Substitutions in a minibinder directed at a Streptomycetaceae integrase

The target is an integrase from Streptomycetaceae, possibly a single domain of the protein. Its binding site is largely helical and mixes aromatic and aliphatic side chains with polar and positively charged ones.

Target sequence: MPYAFPDDLLQAQRDWYAAYQQLATTENPSQTTVLRRTLQRLSVRITTHPYWTSIPGHAPAARMALKQQAWEPEQQRWPEEAGS

Starting minibinder, 94 residues: SDEEEFEEGFEFNLELTRGLAKALRKGDKALYKKLLERKRKNIIRILKIGIRMVKAGKASEEVKTFIYIIIQEVDSEPDPEVQKLIEELLKALQ

Folding the sequences together gives this model.
Amino acid sequence: MPYAFPDDLLQAQRDWYAAYQQLATTENPSQTTVLRRTLQRLSVRITTHPYWTSIPGHAPAARMALKQQAWEPEQQRWPEEAGS
Amino acid sequence: SDEEEFEEGFEFNLELTRGLAKALRKGDKALYKKLLERKRKNIIRILKIGIRMVKAGKASEEVKTFIYIIIQEVDSEPDPEVQKLIEELLKALQ
Repeated sequence: MPYAFPDDLLQAQRDWYAAYQQLATTENPSQTTVLRRTLQRLSVRITTHPYWTSIPGHAPAARMALKQQAWEPEQQRWPEEAGS
Repeated sequence: SDEEEFEEGFEFNLELTRGLAKALRKGDKALYKKLLERKRKNIIRILKIGIRMVKAGKASEEVKTFIYIIIQEVDSEPDPEVQKLIEELLKALQ
């Protein structure tokens, strides 16, 4: 059974990806500072989310599934909707 | 110092991430694999430094910021060594 993540957790992971991508590409020091603070808040929110208490052992598979679901809707949407 | 070494490792991680994205866009599979291995090794190194700093009570708020970002990035890594280091670091942060 695939994991059924709360909507707020999925959205936090999507926001994390967006901020991380910007941090990896920006050279603006003011933007870098803001992005690091944003990533910190999102990272703490995701890492300490109550959902994980329902998952035995903090298994990396559940963490990977979150990342995949936050990433895959965009990727799945692109291949399926772009057509050929 | 541990703090300087950790911060250099965090910046190197970002550099490797940029390199991975570039290699992916170019379809350079050999470079991508090489950079990924370097990223994994660097992650293990900085996680160990982070644990040392947190346990010694020497991790500043800025360092803790970087620690949480790194943990979130790599907590899906199936390597048992990485997972053990993450668990140890999270315990130390409590």

In the starting complex, binder helix 1 lies against target Tyr20, Leu23, Ala24 and Arg36. Helix 3 crosses a surface that includes target Trp16, Leu39, Gln40 and Val44, the following loop meets target Arg63, Met64 and Lys67, and helix 4 reaches target Thr47 and Pro60. All structures and changes in binding described here come from computation, not experiment. Each design is made from, and compared with, the best one so far, called the incumbent.

The first design carries T65L in helix 3, where binder Thr65 rests against target Gln40 and hydrogen-bonds to it. Predicted affinity rises, and this design becomes the incumbent. Leu65 keeps the contact with Gln40 but cannot form the hydrogen bond. That bond may be worth little in competition with water, and leucine's stronger preference for a helix may also help.

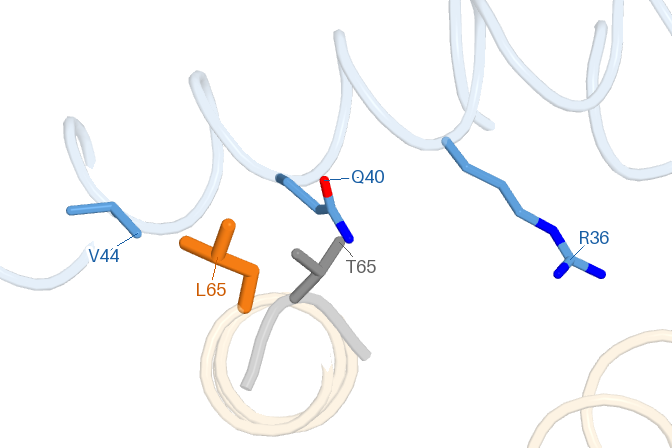
T65L beside target Arg36, Gln40 and Val44, with the old side chain in gray, the new one in orange and target residues in blue. Throughout, dashed lines are the polar contacts of just the one model drawn; the description keeps to bonds found in a majority of the models.

F66E/I69F alters helix 3 at Phe66, which touches target Arg36, and Ile69, which touches target Leu39 and Gln40. The modelled interface improves, and both substitutions are carried forward. Glu66 forms a salt bridge with Arg36, while Phe69 spreads across target Trp16, Tyr20, Leu23 and Leu39. Helix 1 contacts also shift, with binder Phe10 now meeting Arg36. Fuller coverage of the hydrophobic patch and the new charge pair are both plausible causes, which this design cannot separate.

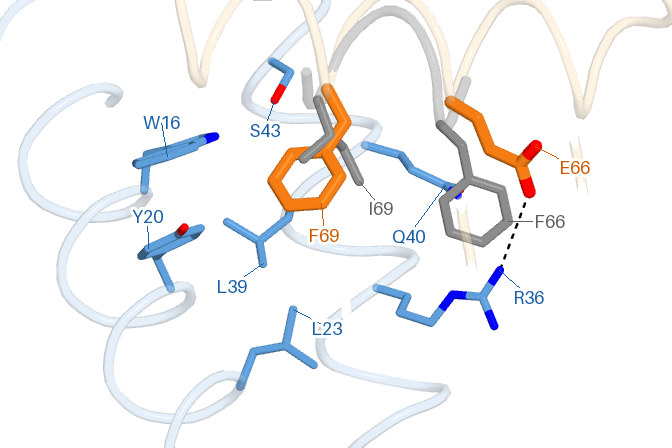
F66E/I69F with target Trp16, Tyr20, Leu23, Arg36, Leu39, Gln40 and Ser43.

E66H/F69I changes the same binder positions, replacing the glutamate paired with target Arg36 and the phenylalanine on the hydrophobic patch. The result is a large predicted loss, so the incumbent stands. His66 hydrogen-bonds to target Gln40 in place of the salt bridge, and Ile69 reaches only target Leu39 and Gln40. Withdrawal from the target's aromatic residues probably costs much, although the histidine may contribute.

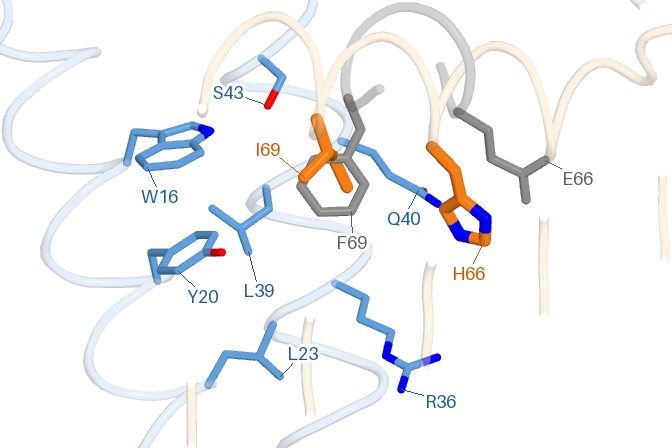
E66H/F69I with target Trp16, Tyr20, Leu23, Arg36, Leu39, Gln40 and Ser43.

K22R/Y32F involves binder Lys22 in helix 1, which grazes target Glu27, and Tyr32 in helix 2, which has no consistent contact with the target. Predicted affinity is essentially unchanged, and neither substitution is kept. Neither new side chain settles on the target, which likely explains the lack of effect.

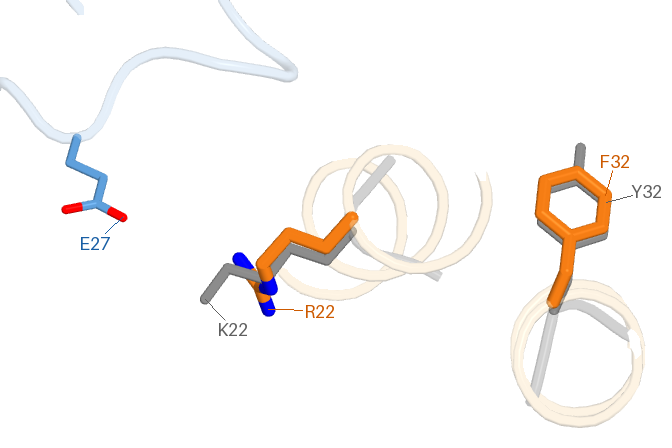
K22R/Y32F with target Glu27.

In D75E/L90T, the binder loses loop residue Asp75, salt-bridged to target Arg63 and Lys67, and helix 4 residue Leu90, in marginal contact with target Thr47 and His58. The pair is predicted to be tolerated but offers no advance and is set aside. Glu75 touches both basic residues while forming a salt bridge only to Lys67, and Thr90 makes no lasting contact. Binder Gln72 exchanges its hydrogen bonds to target Gln13 and Lys67 for bonding to Thr47, so small gains and losses may cancel.

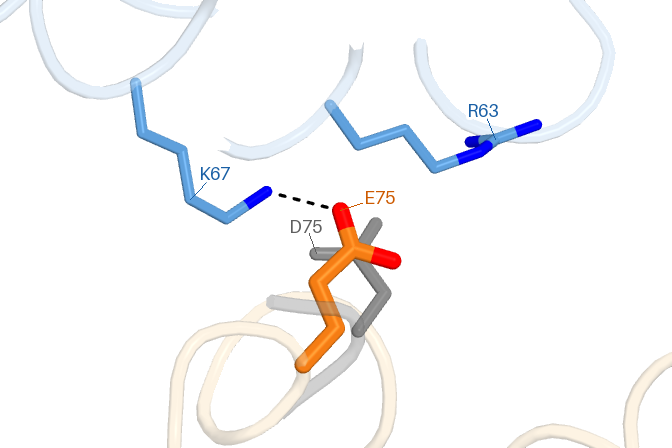
D75E with target Arg63 and Lys67.

K22R is then made alone, at the helix 1 lysine that skims target Glu27. The modelled interface is neither better nor worse, and the incumbent is retained. Arg22 preserves the charge and finds no stable partner, as might be expected at the periphery of the site.

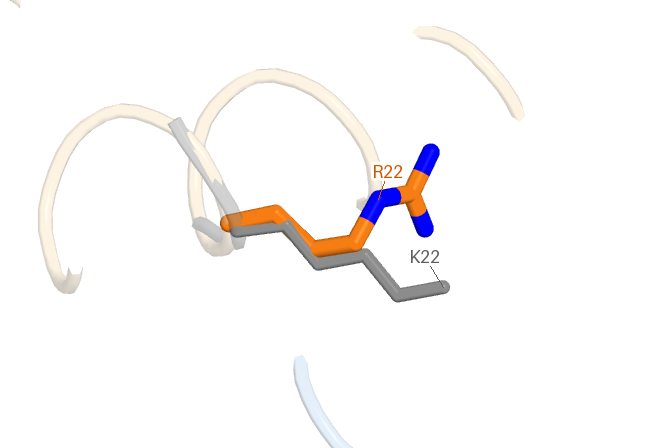
K22R, with the old binder laid onto the new pose and no target residue near enough to draw.

R18K replaces a helix 1 arginine that lies against target Ala24 and hydrogen-bonds to target Thr32 and the Leu23 backbone. Predicted affinity holds level, and Arg18 stays. Lys18 reproduces these interactions and also bonds to the backbone of target Thr26. Either long, positively charged donor appears able to serve here.

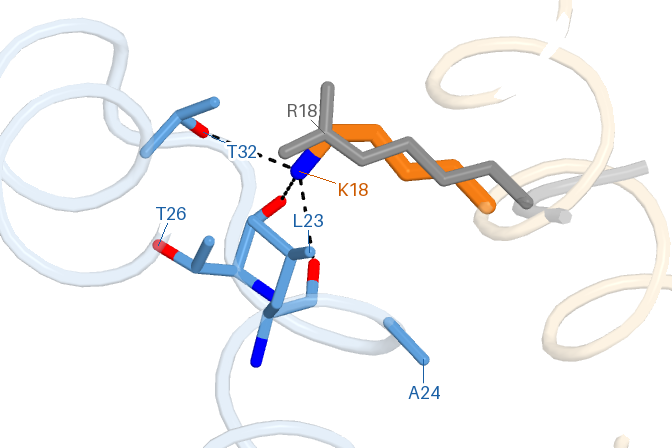
R18K with target Leu23, Ala24, Thr26 and Thr32.

S76G lies in the loop after helix 3, where binder Ser76 contacts target Met64 and hydrogen-bonds to target Lys67. The substitution is predicted to be advantageous and enters the incumbent. Gly76 only brushes Met64, while neighboring binder Asp75 trades its salt bridge with Lys67 for a backbone hydrogen bond. Glycine's small size and conformational freedom may let the loop sit more comfortably on the target.

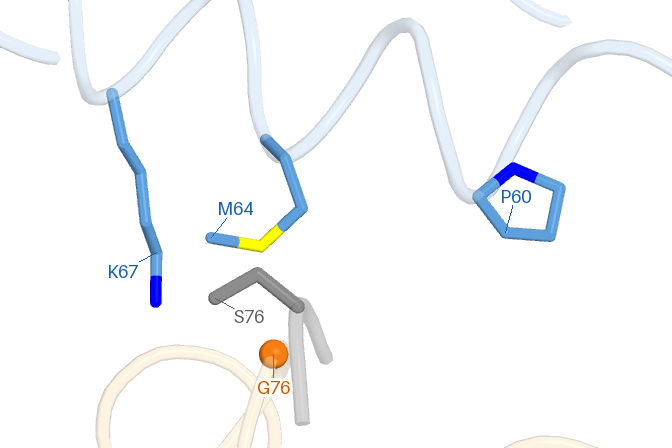
S76G with target Pro60, Met64 and Lys67.

Y68N changes a helix 3 tyrosine that stretches over target Val44, Thr47 and Thr48. Predicted affinity falls steeply, and the design is dropped. Asn68 still touches Val44 and hydrogen-bonds to Thr47, but it does not reach Thr48, and binder Phe69 loses contact with target Leu23. A short polar side chain apparently cannot replace the broad surface of the ring, even with a new hydrogen bond.

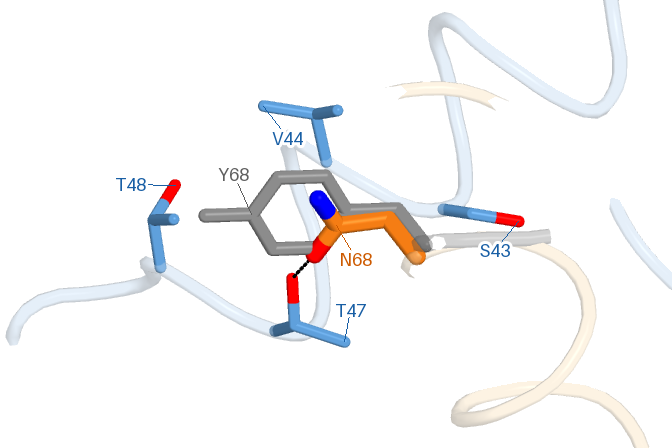
Y68N with target Ser43, Val44, Thr47 and Thr48.

I86V shortens a helix 4 residue that has no regular contact with the target. There is no appreciable predicted gain or loss, so Ile86 remains. Val86 makes only a glancing approach to target His58, probably too slight to matter.

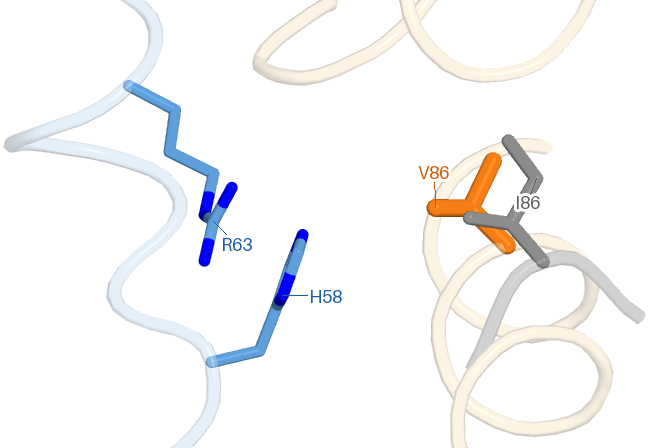
I86V with target His58 and Arg63.

L14T/E77L replaces binder Leu14 in helix 1, which sits against target Leu23, and loop residue Glu77, which lacks a stable target partner. Predicted affinity is higher, making this the new incumbent. Thr14 preserves the Leu23 contact and also touches and hydrogen-bonds to target Arg36, while Leu77 lightly touches target Met64. Threonine, with its methyl and hydroxyl groups, seems suited to a boundary between nonpolar and charged residues, but neither substitution is tested alone.

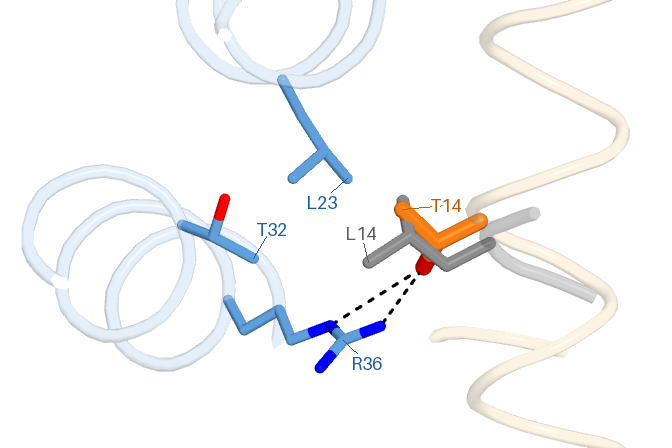
L14T with target Leu23, Thr32 and Arg36.

L65T/E66Y returns to helix 3, where Leu65 contacts target Gln40 and Glu66, in the current model, only grazes that same residue. The modelled interface deteriorates, and the pair is discarded. Both new side chains lie against Gln40, and Thr65 also meets target Val44, but binder Phe69 loses target Leu23 and binder Leu90 loses target Thr47. The result agrees with the earlier preference for leucine at position 65, though a cost from the tyrosine cannot be excluded.

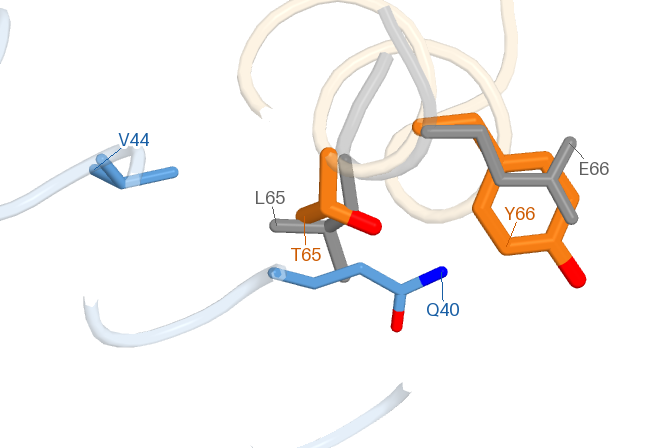
L65T/E66Y with target Gln40 and Val44.

E62L removes the charge from a helix 3 residue in faint contact with target Gln40. Predicted affinity stays about the same, and the substitution is not adopted. Leu62 engages Gln40 no more than glutamate does, suggesting that it is too remote to bury much surface. Elsewhere, binder Leu77 settles against target Met64 without evident benefit.

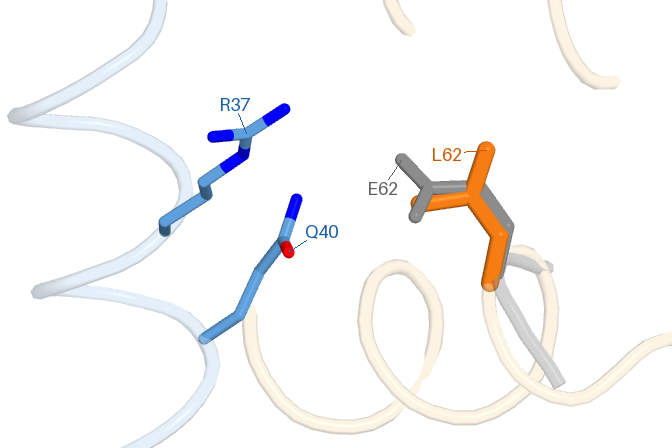
E62L with target Arg37 and Gln40.

G76I puts a branched side chain on the binder's loop glycine, which just reaches target Pro60 and Met64. This is predicted to be damaging, and Gly76 is kept. Ile76 makes direct contact with target Met64 and Lys67. However, binder Asp75 loses its interactions with target His58 and reverts from a backbone hydrogen bond to a salt bridge with Lys67. Since serine and isoleucine both fare worse than glycine, a side chain here may hinder the loop's preferred placement.

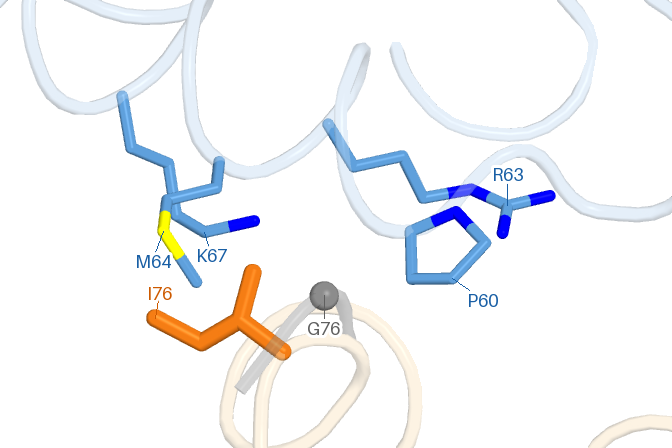
G76I with target Pro60, Arg63, Met64 and Lys67.

E66K reverses the charge of the helix 3 glutamate that skirts target Gln40. The reversal is predicted to be tolerated, with no gain to displace the incumbent. Lys66 is similarly peripheral, while binder Leu77 gains contact with target Met64 and binder Phe69 loses target Leu23. A negative charge at position 66 thus seems dispensable at this stage, hinting that Phe69 is the more important half of F66E/I69F.

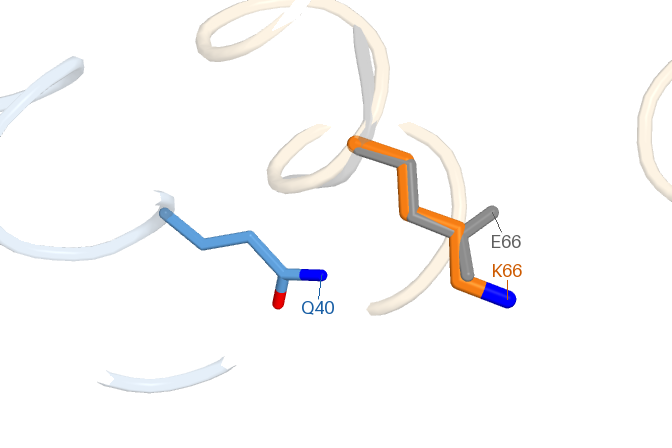
E66K with target Gln40.

E62D shortens the helix 3 glutamate at position 62, which scarcely reaches target Gln40. Predicted affinity shows no clear change, and Glu62 remains. Asp62 has no persistent target contact, and binder Leu77 again meets target Met64. Together with E62L, this suggests that position 62 contributes little to the interface.

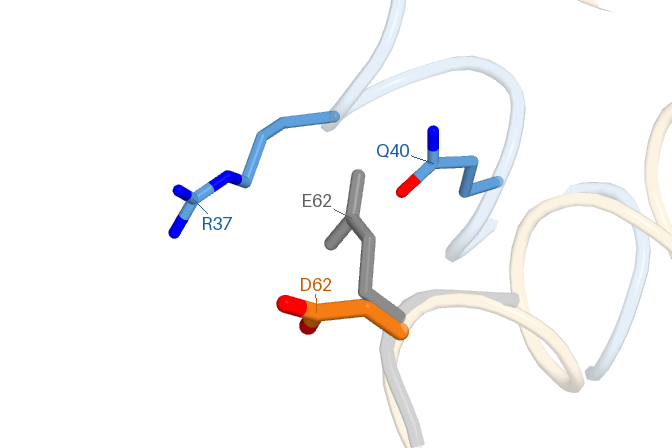
E62D with target Arg37 and Gln40.

The best design overall is L14T/T65L/F66E/I69F/S76G/E77L. Its predicted affinity is far higher than that of the starting binder, and its interface is modelled with confidence.

Final sequence: SDEEEFEEGFEFNTELTRGLAKALRKGDKALYKKLLERKRKNIIRILKIGIRMVKAGKASEEVKLEIYFIIQEVDGLPDPEVQKLIEELLKALQ

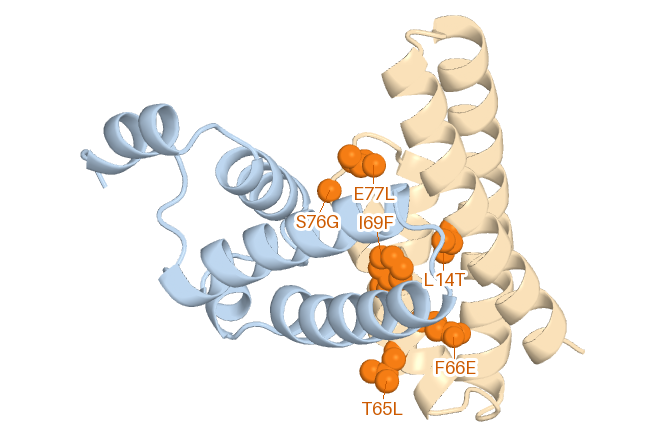
The whole final complex, with the target in pale blue, the binder in pale orange and side chains that differ from the start as orange spheres.

Against this target, the predictions favor large nonpolar side chains on binder helix 3: an aromatic ring at position 68 over target Val44, Thr47 and Thr48, leucine at 65 against target Gln40, and phenylalanine at 69 on target Trp16, Tyr20, Leu23 and Leu39, though the evidence for position 69 comes from paired substitutions. They also favor glycine at binder position 76, apparently because it helps binder Asp75 engage target His58 and Lys67 alongside its salt bridge to target Arg63.

Polar contacts surround this core. Binder position 18 accepts arginine or lysine as a donor to the target backbone, and threonine at 14, favored together with Leu77, links target Leu23 and Arg36. In the final model, binder Glu11 pairs with target Arg36, Gln72 hydrogen-bonds to target Gln13 and Thr47, and Thr17 and Glu73 bond to target Tyr20, although these binder positions are never varied. The predictions disfavor a short polar residue at 68, a bulky one at 76 and, probably, a return to smaller side chains at 65 and 69, even where such designs add hydrogen bonds or local contacts. They are largely indifferent to the substitutions tried at binder positions 22, 32, 62 and 86, and to the sign of the charge at 66.